A glutamate on a helix of the target, a bacterial Nudix hydrolase domain-containing protein, meets all three binding loops (CDRs) of the starting nanobody. Nearby lie an aspartate-proline loop, several arginines and a tryptophan.

Target: MTPFKLLTLENQLTDRWLNYYEAVYQNHEHQLIHYHFVSRQADLTVNTLKQPLKAAAVGIFCLNQDASQVLLVKQFRLPLNDYIYGSPAGLIDPGETVEQTIQREIQEETGYQHVTVQQIFKPSYSTPGITDGAITQAICVITDATPGKAHLEAAEALDAVWVDRQTAQSILDHEKVSGRTQLLLWQWINGGLTLPSF

Starting binder: QVQLVETGGGSVQAGDSLTLSCAASERNFSKLRMGWYRQVPGKEREPVAALGYSSSYTNYADSVEGRFTISRDNAKNTMYLRMSSLKPEDTAVYYCAARWKHGYIDEPFYWGQGTQVTVSS

The predicted pose of the binder on its target:
């Protein structure tokens, strides 16, 4: 049973790719609830707001071959006016598969060309109280012959860094981190991520 | 912010060649990931070719591989699509598309207004 009936949905402001909506719901007591949220979708209607879950982006948690280090990016995030640590990530280009997006994003961010996808999770919501945005999280292994810091410096991948478990723990304790990366780092540090046999 | 202008479209015969150009108004052109899409009326826009900011990444739709070549000239802020052995089914509006190399900006593609390519049998 649904506790609310969606009555109206209005796109109140479009700024390039962000659309600010007002949804008006009615509860079982016939009271109106006005709720605002943001979407990348400009053409949502009462009939299309409920839709199958689809990711706009991929997050990529990358380990080196022996899973002793993880690849993080330290990036300035404009809505935060600050740097945070996260995983390589990017939007899925029109017509790309998730696997193609992973290979492209890693090559462009780091120069690595040999990425093995270990796990692709089904899409999940980022911040559903504010937005309908969703991403697909993946776990990958970089298998290039010369992984590590020396490669990143040669590729001029200045935002990217390989970290071991001790450094990752310090980042969890002392730095700003994206939510999915926080949980994956915690699991990896504590031995919770097991790579499949090759 | 990023303005893209396609040129080079026109009407040609099957088997002919045509080169499309996409000029960008962006000083940091080399940091754009770019591509070509096309659209036939009544159908969704489909990818044709993609080019990373590095010349080593290219990707082509199966229907055009071997016939089309995407390239870029960072000094001229221009991307190209060289189309050879054109077929009537290549008739479409061709769109240039660009997006920032990912990092601190999470923006979808900027699109040009399109240029018509018509291939007569």
């Amino acid at each position: 049973m649904t506790p609310f009936k969606l009555l109206t949905l209005e796109n109140q402001l479009t700024d390039r790719w962000l659309n600010y909506y007002e949804a008006v719901y009615q509860n079982h007591e016939h009271q109106l609830i006005h709720y605002h949220f943001v979407s990348r979708q400009a053409d949502l209607t009462v009939n299309t707001l409920k839709q199958p879950l689809k990711a706009a982006a991929v997050g990529i948690f990358c380990l080196n071959q022996d899973a002793s280090q993880v690849l993080l990016v330290k990036q300035f995030r404009l809505p935060l006016n600050d740097y945070i640590y996260g995983s390589p990530a990017g939007l899925i280009d029109p017509g790309e598969t998730v696997e193609q997006t992973i290979q492209r994003e890693i090559q462009e961010e780091t120069g690595y060309q040999h990425v093995t996808v270990q796990q692709i999770f089904k899409p999940s919501y980022s911040t559903p109280g504010i937005t309908d945005g969703a991403i697909t999280q993946a776990i990958c292994v970089i298998t290039d012959a010369t992984p590590g810091k020396a490669h990143l410096e040669a590729a001029e991948a200045l935002d990217a860094v390989w970290v071991d478990r001790q450094t990752a723990q310090s980042i969890l304790d002392h730095e700003k981190v994206s939510g999915r990366t926080q949980l994956l780092l915690w699991q990896w540090i504590n031995g919770g991520l097991t790579l499949p046999s090759f | 912010q990023v303005q893209l202008v396609e040129t080079g479209g026109g009407s040609v015969q099957a088997g002919d060649s045509l080169t499309l150009s996409c000029a960008a108004s962006e000083r940091n052109f080399s940091k754009l990931r770019m591509g070509w899409y096309r659209q036939v009326p009544g159908k969704e826009r489909e990818p044709v070719a993609a080019l990373g900011y590095s010349s080593s990444y290219t990707n082509y739709a199966d229907s055009v591989e071997g016939r089309f070549t995407i390239s870029r000239d960072n000094a001229k802020n221009t991307m190209y699509l060289r189309m050879s052995s054109l077929k009537p089914e290549d008739t479409a509006v061709y769109y240039c598309a660009a997006r920032w190399k990912h990092g601190y900006i999470d923006e979808p593609f900027y699109w040009g207004q399109g240029t018509q390519v018509t291939v007569s049998s």

Every structure and every effect on binding described here comes from computation rather than experiment. Numbering is sequential along each chain and follows no antibody scheme. Each trial edits the baseline, the best binder so far.

## Trial 1: Gly52 and Asp106

The pair p.Gly52His + p.Asp106Tyr is expected to weaken the complex. Binder Gly52 grazes target Glu108, while Asp106 forms salt bridges with target Arg40 and Arg77. The variant cannot be placed reliably, but lost charge pairing or crowding by histidine could be responsible.

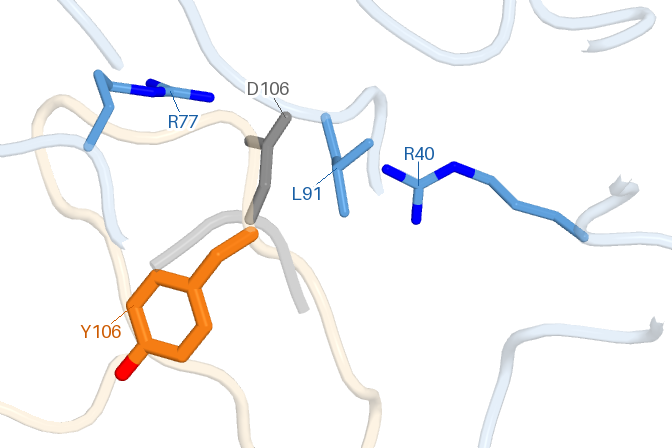
The edit p.Asp106Tyr beside target Arg40 and Arg77, with the old side chain gray, the new one orange and target residues blue. In every panel, a dashed line is a polar contact in that particular model; the description keeps to bonds found in a majority of the models.

## Trial 2: Arg33 and His102

Carrying p.Arg33Tyr + p.His102Arg, the binder is predicted to bind less readily. Its Arg33 pairs with target Asp93 and Glu108, and its His102 hydrogen-bonds to the backbone of target Ala89. Tyrosine cannot replace those salt bridges, though with two edits and no dependable structure, neither can be blamed alone.

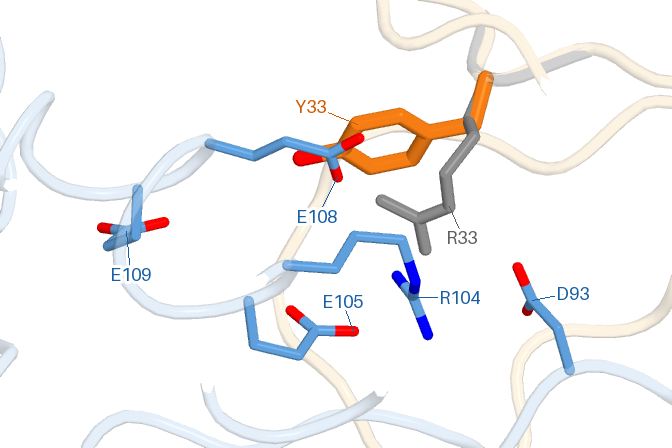
The edit p.Arg33Tyr near target Asp93, Arg104 and Glu108.

## Trial 3: Tyr53 and Tyr57

With p.Tyr53Trp + p.Tyr57Gly, predicted binding suffers. Both tyrosines lie against the target helix, Tyr53 on Glu108, whose backbone it also hydrogen-bonds, and Tyr57 on Arg104. The new arrangement is uncertain; enlarging one ring and deleting the other may spoil that fit.

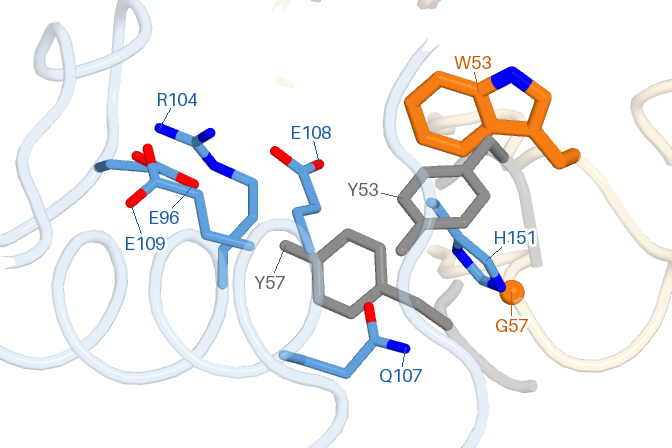
The edits p.Tyr53Trp + p.Tyr57Gly with target Arg104, Gln107 and Glu108.

## Trial 4: Tyr57 and Gly103

Next to the baseline, the p.Tyr57Asn + p.Gly103Leu variant is modelled to bind worse, with no settled position. Asparagine offers target Arg104 less surface than tyrosine does. Binder Gly103 only brushes target Gln75 and Arg77, but leucine might restrict the shape of CDR3.

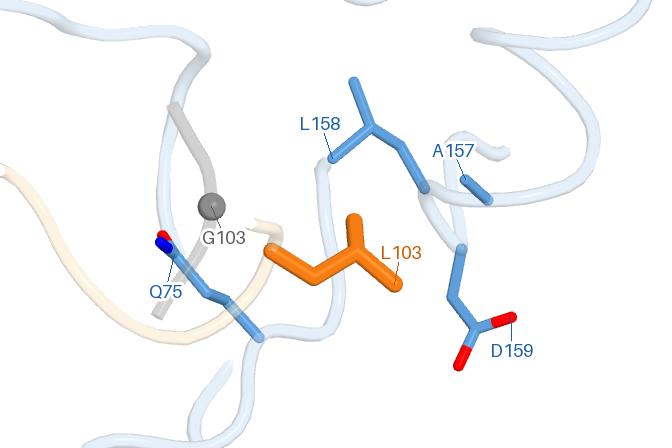
The edit p.Gly103Leu with target Gln75, Ala157 and Leu158.

## Trial 5: Arg33 and Tyr57

Computed affinity for p.Arg33Asp + p.Tyr57Gln declines from the baseline. No trustworthy structure emerges, but an acid facing target Asp93 and Glu108 would plausibly turn attraction into repulsion. The ring resting on target Arg104 is also removed.

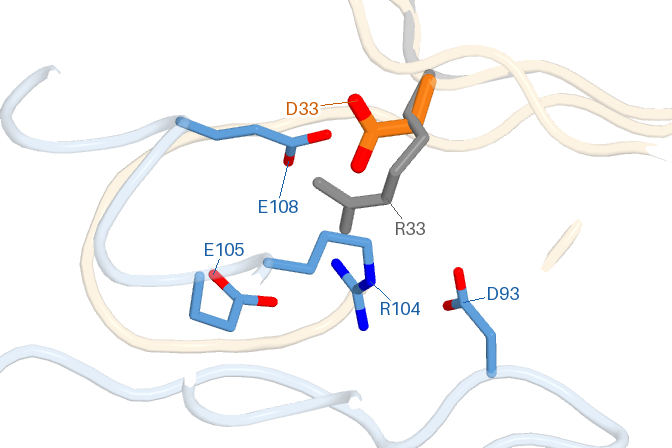
The edit p.Arg33Asp among target Asp93, Arg104 and Glu108.

## Trial 6: Tyr53 and Phe109

The pair p.Tyr53Arg + p.Phe109Ile is expected to loosen the complex. It removes two aromatic rings, one lying on target Glu108 and the other on target Asp93 and Pro94. Flat faces may suit these surfaces better, though the replacements' contacts are unknown.

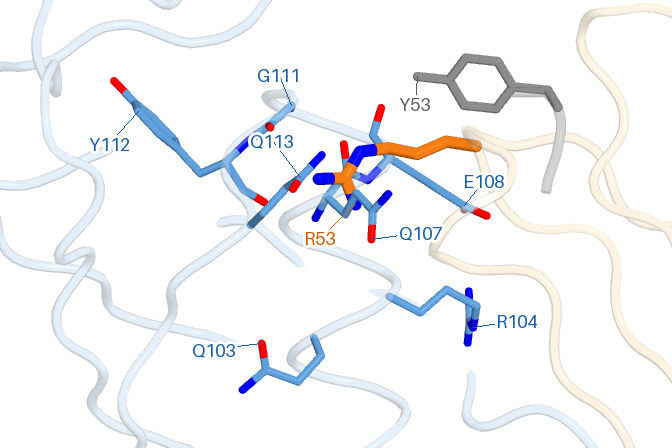
The edit p.Tyr53Arg beside target Gln107 and Glu108.

## Trial 7: Arg99 and Lys101

Bearing p.Arg99Val + p.Lys101Tyr, the binder is predicted to engage less readily. Its Arg99 pairs with target Asp93 and hydrogen-bonds to the backbone of target Leu91; its Lys101 bonds to the backbone of target Glu108. The new geometry is unresolved, but valine has neither arginine's reach nor its charge.

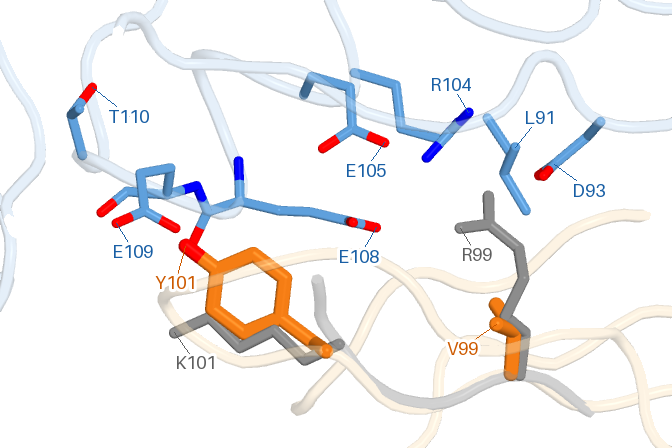
The edits p.Arg99Val + p.Lys101Tyr with target Leu91, Asp93 and Glu108.

## Trial 8: Arg99 and Glu107

With p.Arg99Tyr + p.Glu107Asp, modelled binding suffers and no clear orientation emerges. Tyrosine can donate a hydrogen bond but cannot offset the charge of target Asp93. Shortening binder Glu107 may also reduce its contact with target Trp17.

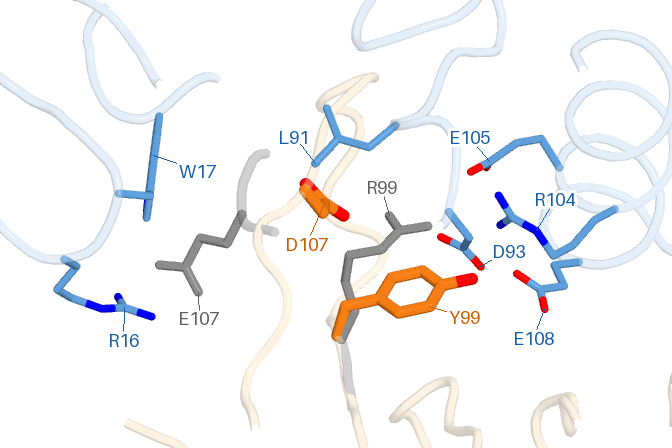
The edits p.Arg99Tyr + p.Glu107Asp with target Trp17, Leu91 and Asp93.

## Trial 9: Gly103 and Phe109

Against the baseline, the p.Gly103Lys + p.Phe109Lys variant is predicted to bind worse. One lysine adds bulk and positive charge near target Arg77; the other replaces the ring covering target Pro94. Either could hurt, and the structure is too uncertain to separate them.

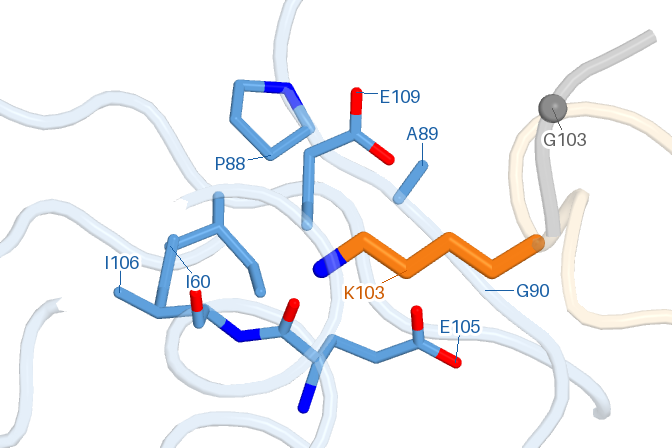
The edit p.Gly103Lys near target Ala89, Glu105 and Glu109.

## Trial 10: Tyr104 and Pro108

Predicted affinity for p.Tyr104Ser + p.Pro108Gly falls below the baseline. Binder Tyr104 rests on target Leu78, and Pro108 on target Trp17. Smaller residues probably sacrifice nonpolar contact and make CDR3 floppier, although no firm model confirms this.

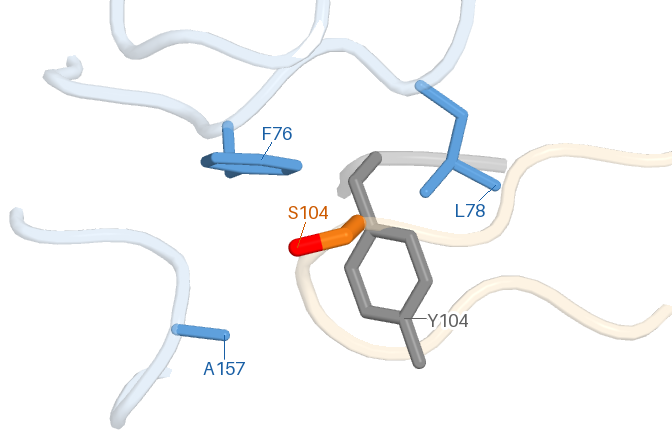
The edit p.Tyr104Ser with target Phe76 and Leu78.

## Trial 11: Arg99 and Gly103

The pair p.Arg99Asp + p.Gly103Lys is expected to weaken the complex. The variant's placement is doubtful, but the baseline geometry would confront target Asp93 with another acid. Lysine again occupies a position that may need glycine's compactness.

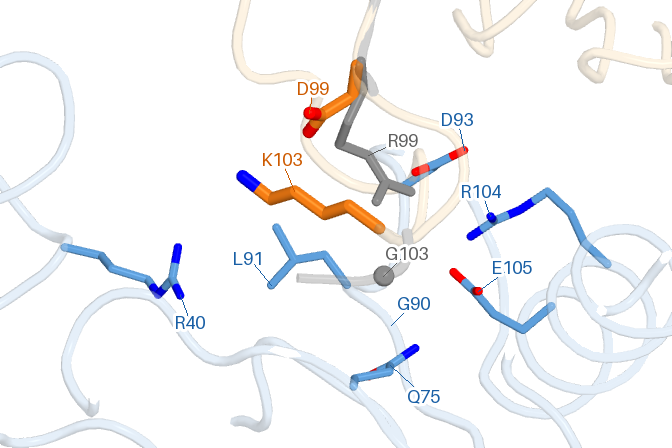
The edits p.Arg99Asp + p.Gly103Lys with target Gln75, Leu91 and Asp93.

## Trial 12: Tyr53 and Arg99

Given p.Tyr53Lys + p.Arg99Gly, the binder is computed to bind less readily, without a well-defined fit. It gives up the ring on target Glu108 and the whole side chain spanning target Leu91 and Asp93, both plausible costs.

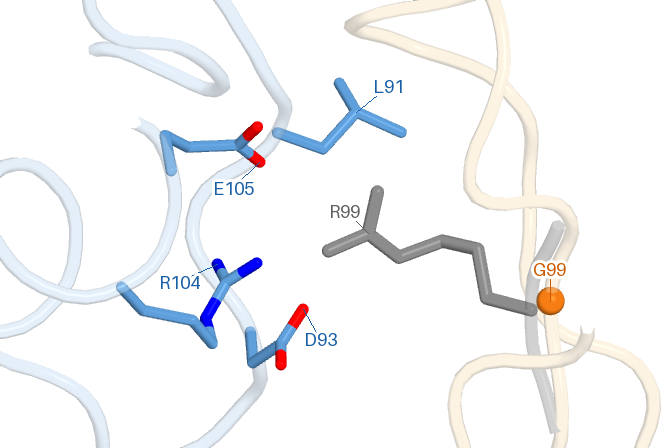
The edit p.Arg99Gly beside target Leu91 and Asp93.

## Trial 13: Asp106 and Glu107

With p.Asp106Ser + p.Glu107Phe, expected binding suffers, so the starting design remains the baseline. CDR3 loses two acids, including the partner of target Arg40 and Arg77. Poorer charge complementarity is a reasonable inference, though the new contacts cannot be established.

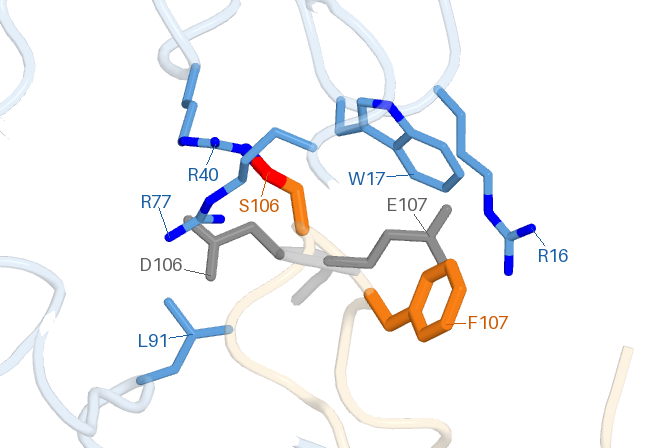
The edits p.Asp106Ser + p.Glu107Phe with target Trp17, Arg40 and Arg77.

## Trial 14: Pro108 and Phe109

Next to the baseline, the p.Pro108Ala + p.Phe109Tyr variant is predicted to bind better, and both edits are carried forward. Alanine keeps proline's contact with target Trp17, while tyrosine covers target Pro94 but no longer Asp93.

The neighboring acids rearrange. Binder Asp106 trades its salt bridge to target Arg77 and its backbone hydrogen bond to target Arg40 for a bridge to target Arg16 and contact with Trp17. Binder Glu107 gains a bridge to target Arg40, and binder Tyr110 stops resting on target Arg16. Removing proline's constraint may let the loop resettle, but neither edit is tested alone.

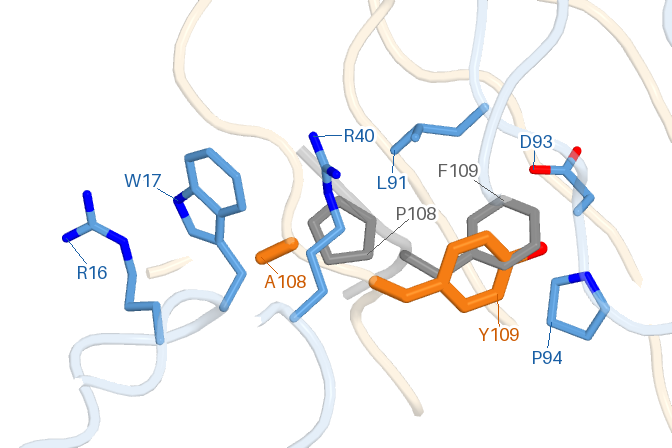
The edits p.Pro108Ala + p.Phe109Tyr with target Trp17, Asp93 and Pro94.

## Trial 15: His102 and Tyr109

Computed affinity for p.His102Arg + p.Tyr109Phe improves greatly over the baseline, and both edits are kept. Binder His102 by now touches target Ala89 and bonds through its own backbone to target Gln75. Arginine preserves these contacts and adds hydrogen bonds to Gln75 and the Ala89 backbone, plus a salt bridge to target Glu109. Its reach and multiple hydrogen-bond donors seem to outweigh the like charge of nearby target Arg77.

The restored Phe109 regains target Asp93, and binder Glu107 gains a hydrogen bond to target Trp17, so the credit cannot be divided. The same arginine appears in trial 2, suggesting that the trouble there lies with losing Arg33 or with the different loop context.

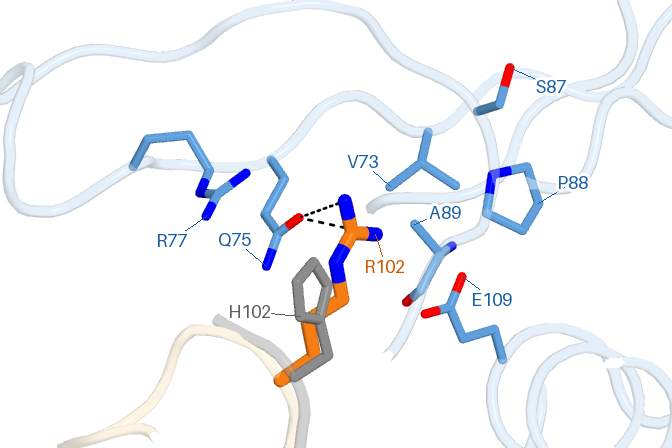
The edit p.His102Arg among target Gln75, Arg77, Ala89 and Glu109.

## Trial 16: Ser55 and Ser56

The pair p.Ser55Gly + p.Ser56Arg is expected to strengthen the complex, and it joins the baseline. Neither serine holds a steady contact at this stage. Arg56 hydrogen-bonds to the backbones of target Gln107 and Glu108 and lies against target Gly111, while Gly55 merely skims Glu108.

The backbones of binder Tyr53, Ser54 and Arg56, along with the Ser54 hydroxyl, now also bond to target Glu108. Glycine may help CDR2 curl around the glutamate while arginine secures the end of the helix.

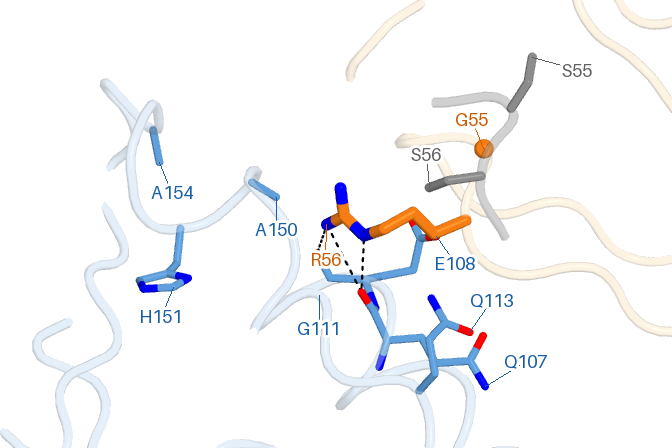
The edits p.Ser55Gly + p.Ser56Arg with target Gln107, Glu108 and Gly111.

## Trial 17: Ser54 and Tyr57

Carrying p.Ser54Lys + p.Tyr57Glu, the binder is predicted to bind far less readily, and the baseline stands. Ser54 bonds to target Glu108, and Tyr57 spreads across target Gln103, Arg104, Gln107 and Glu108; neither replacement keeps a stable contact. The binder shifts, its framework gaining contacts with target Gly95 and Glu96 as its Tyr53 backbone releases Glu108. A long lysine and an added acid probably disrupt the cradle around that glutamate.

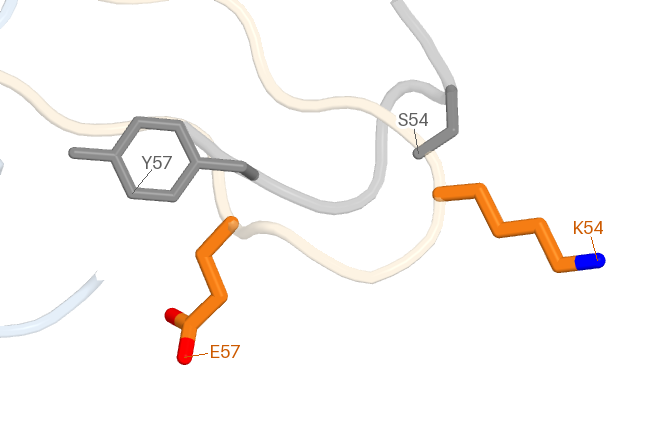
The edits p.Ser54Lys + p.Tyr57Glu, with the earlier binder overlaid on the variant.

## Trial 18: Arg33 and Asn59

With p.Arg33Gln + p.Asn59His, modelled binding suffers badly, and neither edit is kept. Glutamine reduces the salt bridge with target Asp93 to a hydrogen bond and loses contact with target Arg104. Histidine exchanges asparagine's hydrogen bond to target Gln100 for one to target Glu96, while still touching Gln100. The binder moves, and its Tyr53 and Arg56 lose bonds to target Glu108, suggesting that the edited positions help align CDR2.

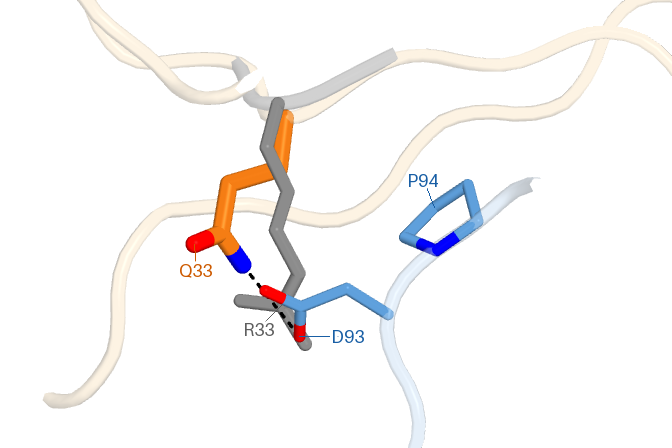
The edit p.Arg33Gln beside target Asp93 and Pro94.

## What the target asks of a binder

The best design comes from trial 16 and is predicted to bind far better than the start, with a confidently modelled interface. Its net edits are p.Ser55Gly + p.Ser56Arg + p.His102Arg + p.Pro108Ala.

Final binder: QVQLVETGGGSVQAGDSLTLSCAASERNFSKLRMGWYRQVPGKEREPVAALGYSGRYTNYADSVEGRFTISRDNAKNTMYLRMSSLKPEDTAVYYCAARWKRGYIDEAFYWGQGTQVTVSS

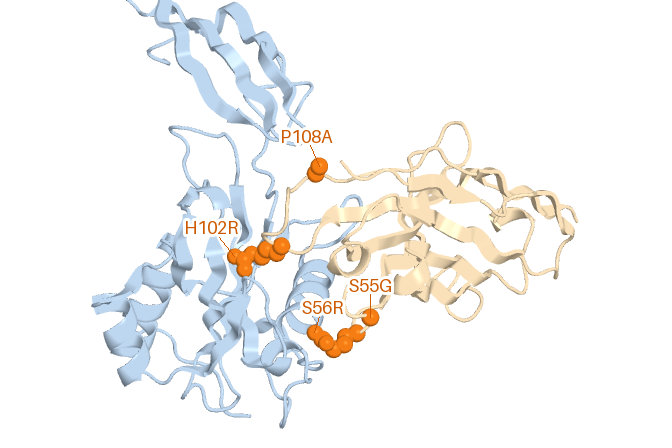
The final complex, with the target pale blue, the binder pale orange and side chains that differ from the start as orange spheres.

The predictions favor a CDR2 that surrounds target Glu108 with hydrogen bonds, using small residues at binder positions 54 and 55, arginine at 56 and tyrosines at 53 and 57. They favor binder arginines at 33 and 99 to pair with target Asp93, and another at 102 to reach target Gln75 and Ala89; its bridge to target Glu109 does not persist in the final model. Binder acids at 106 and 107 suit target Arg16 and Arg40 while lying against Trp17, and an aromatic ring at binder position 109 joins framework Tyr37 and Trp111 around target Pro94.

The predictions disfavor variants that replace binder Arg33 or Arg99, strip interface rings, neutralize the CDR3 acids or enlarge Gly103. Because every trial pairs two edits, each preference at a single position remains an inference.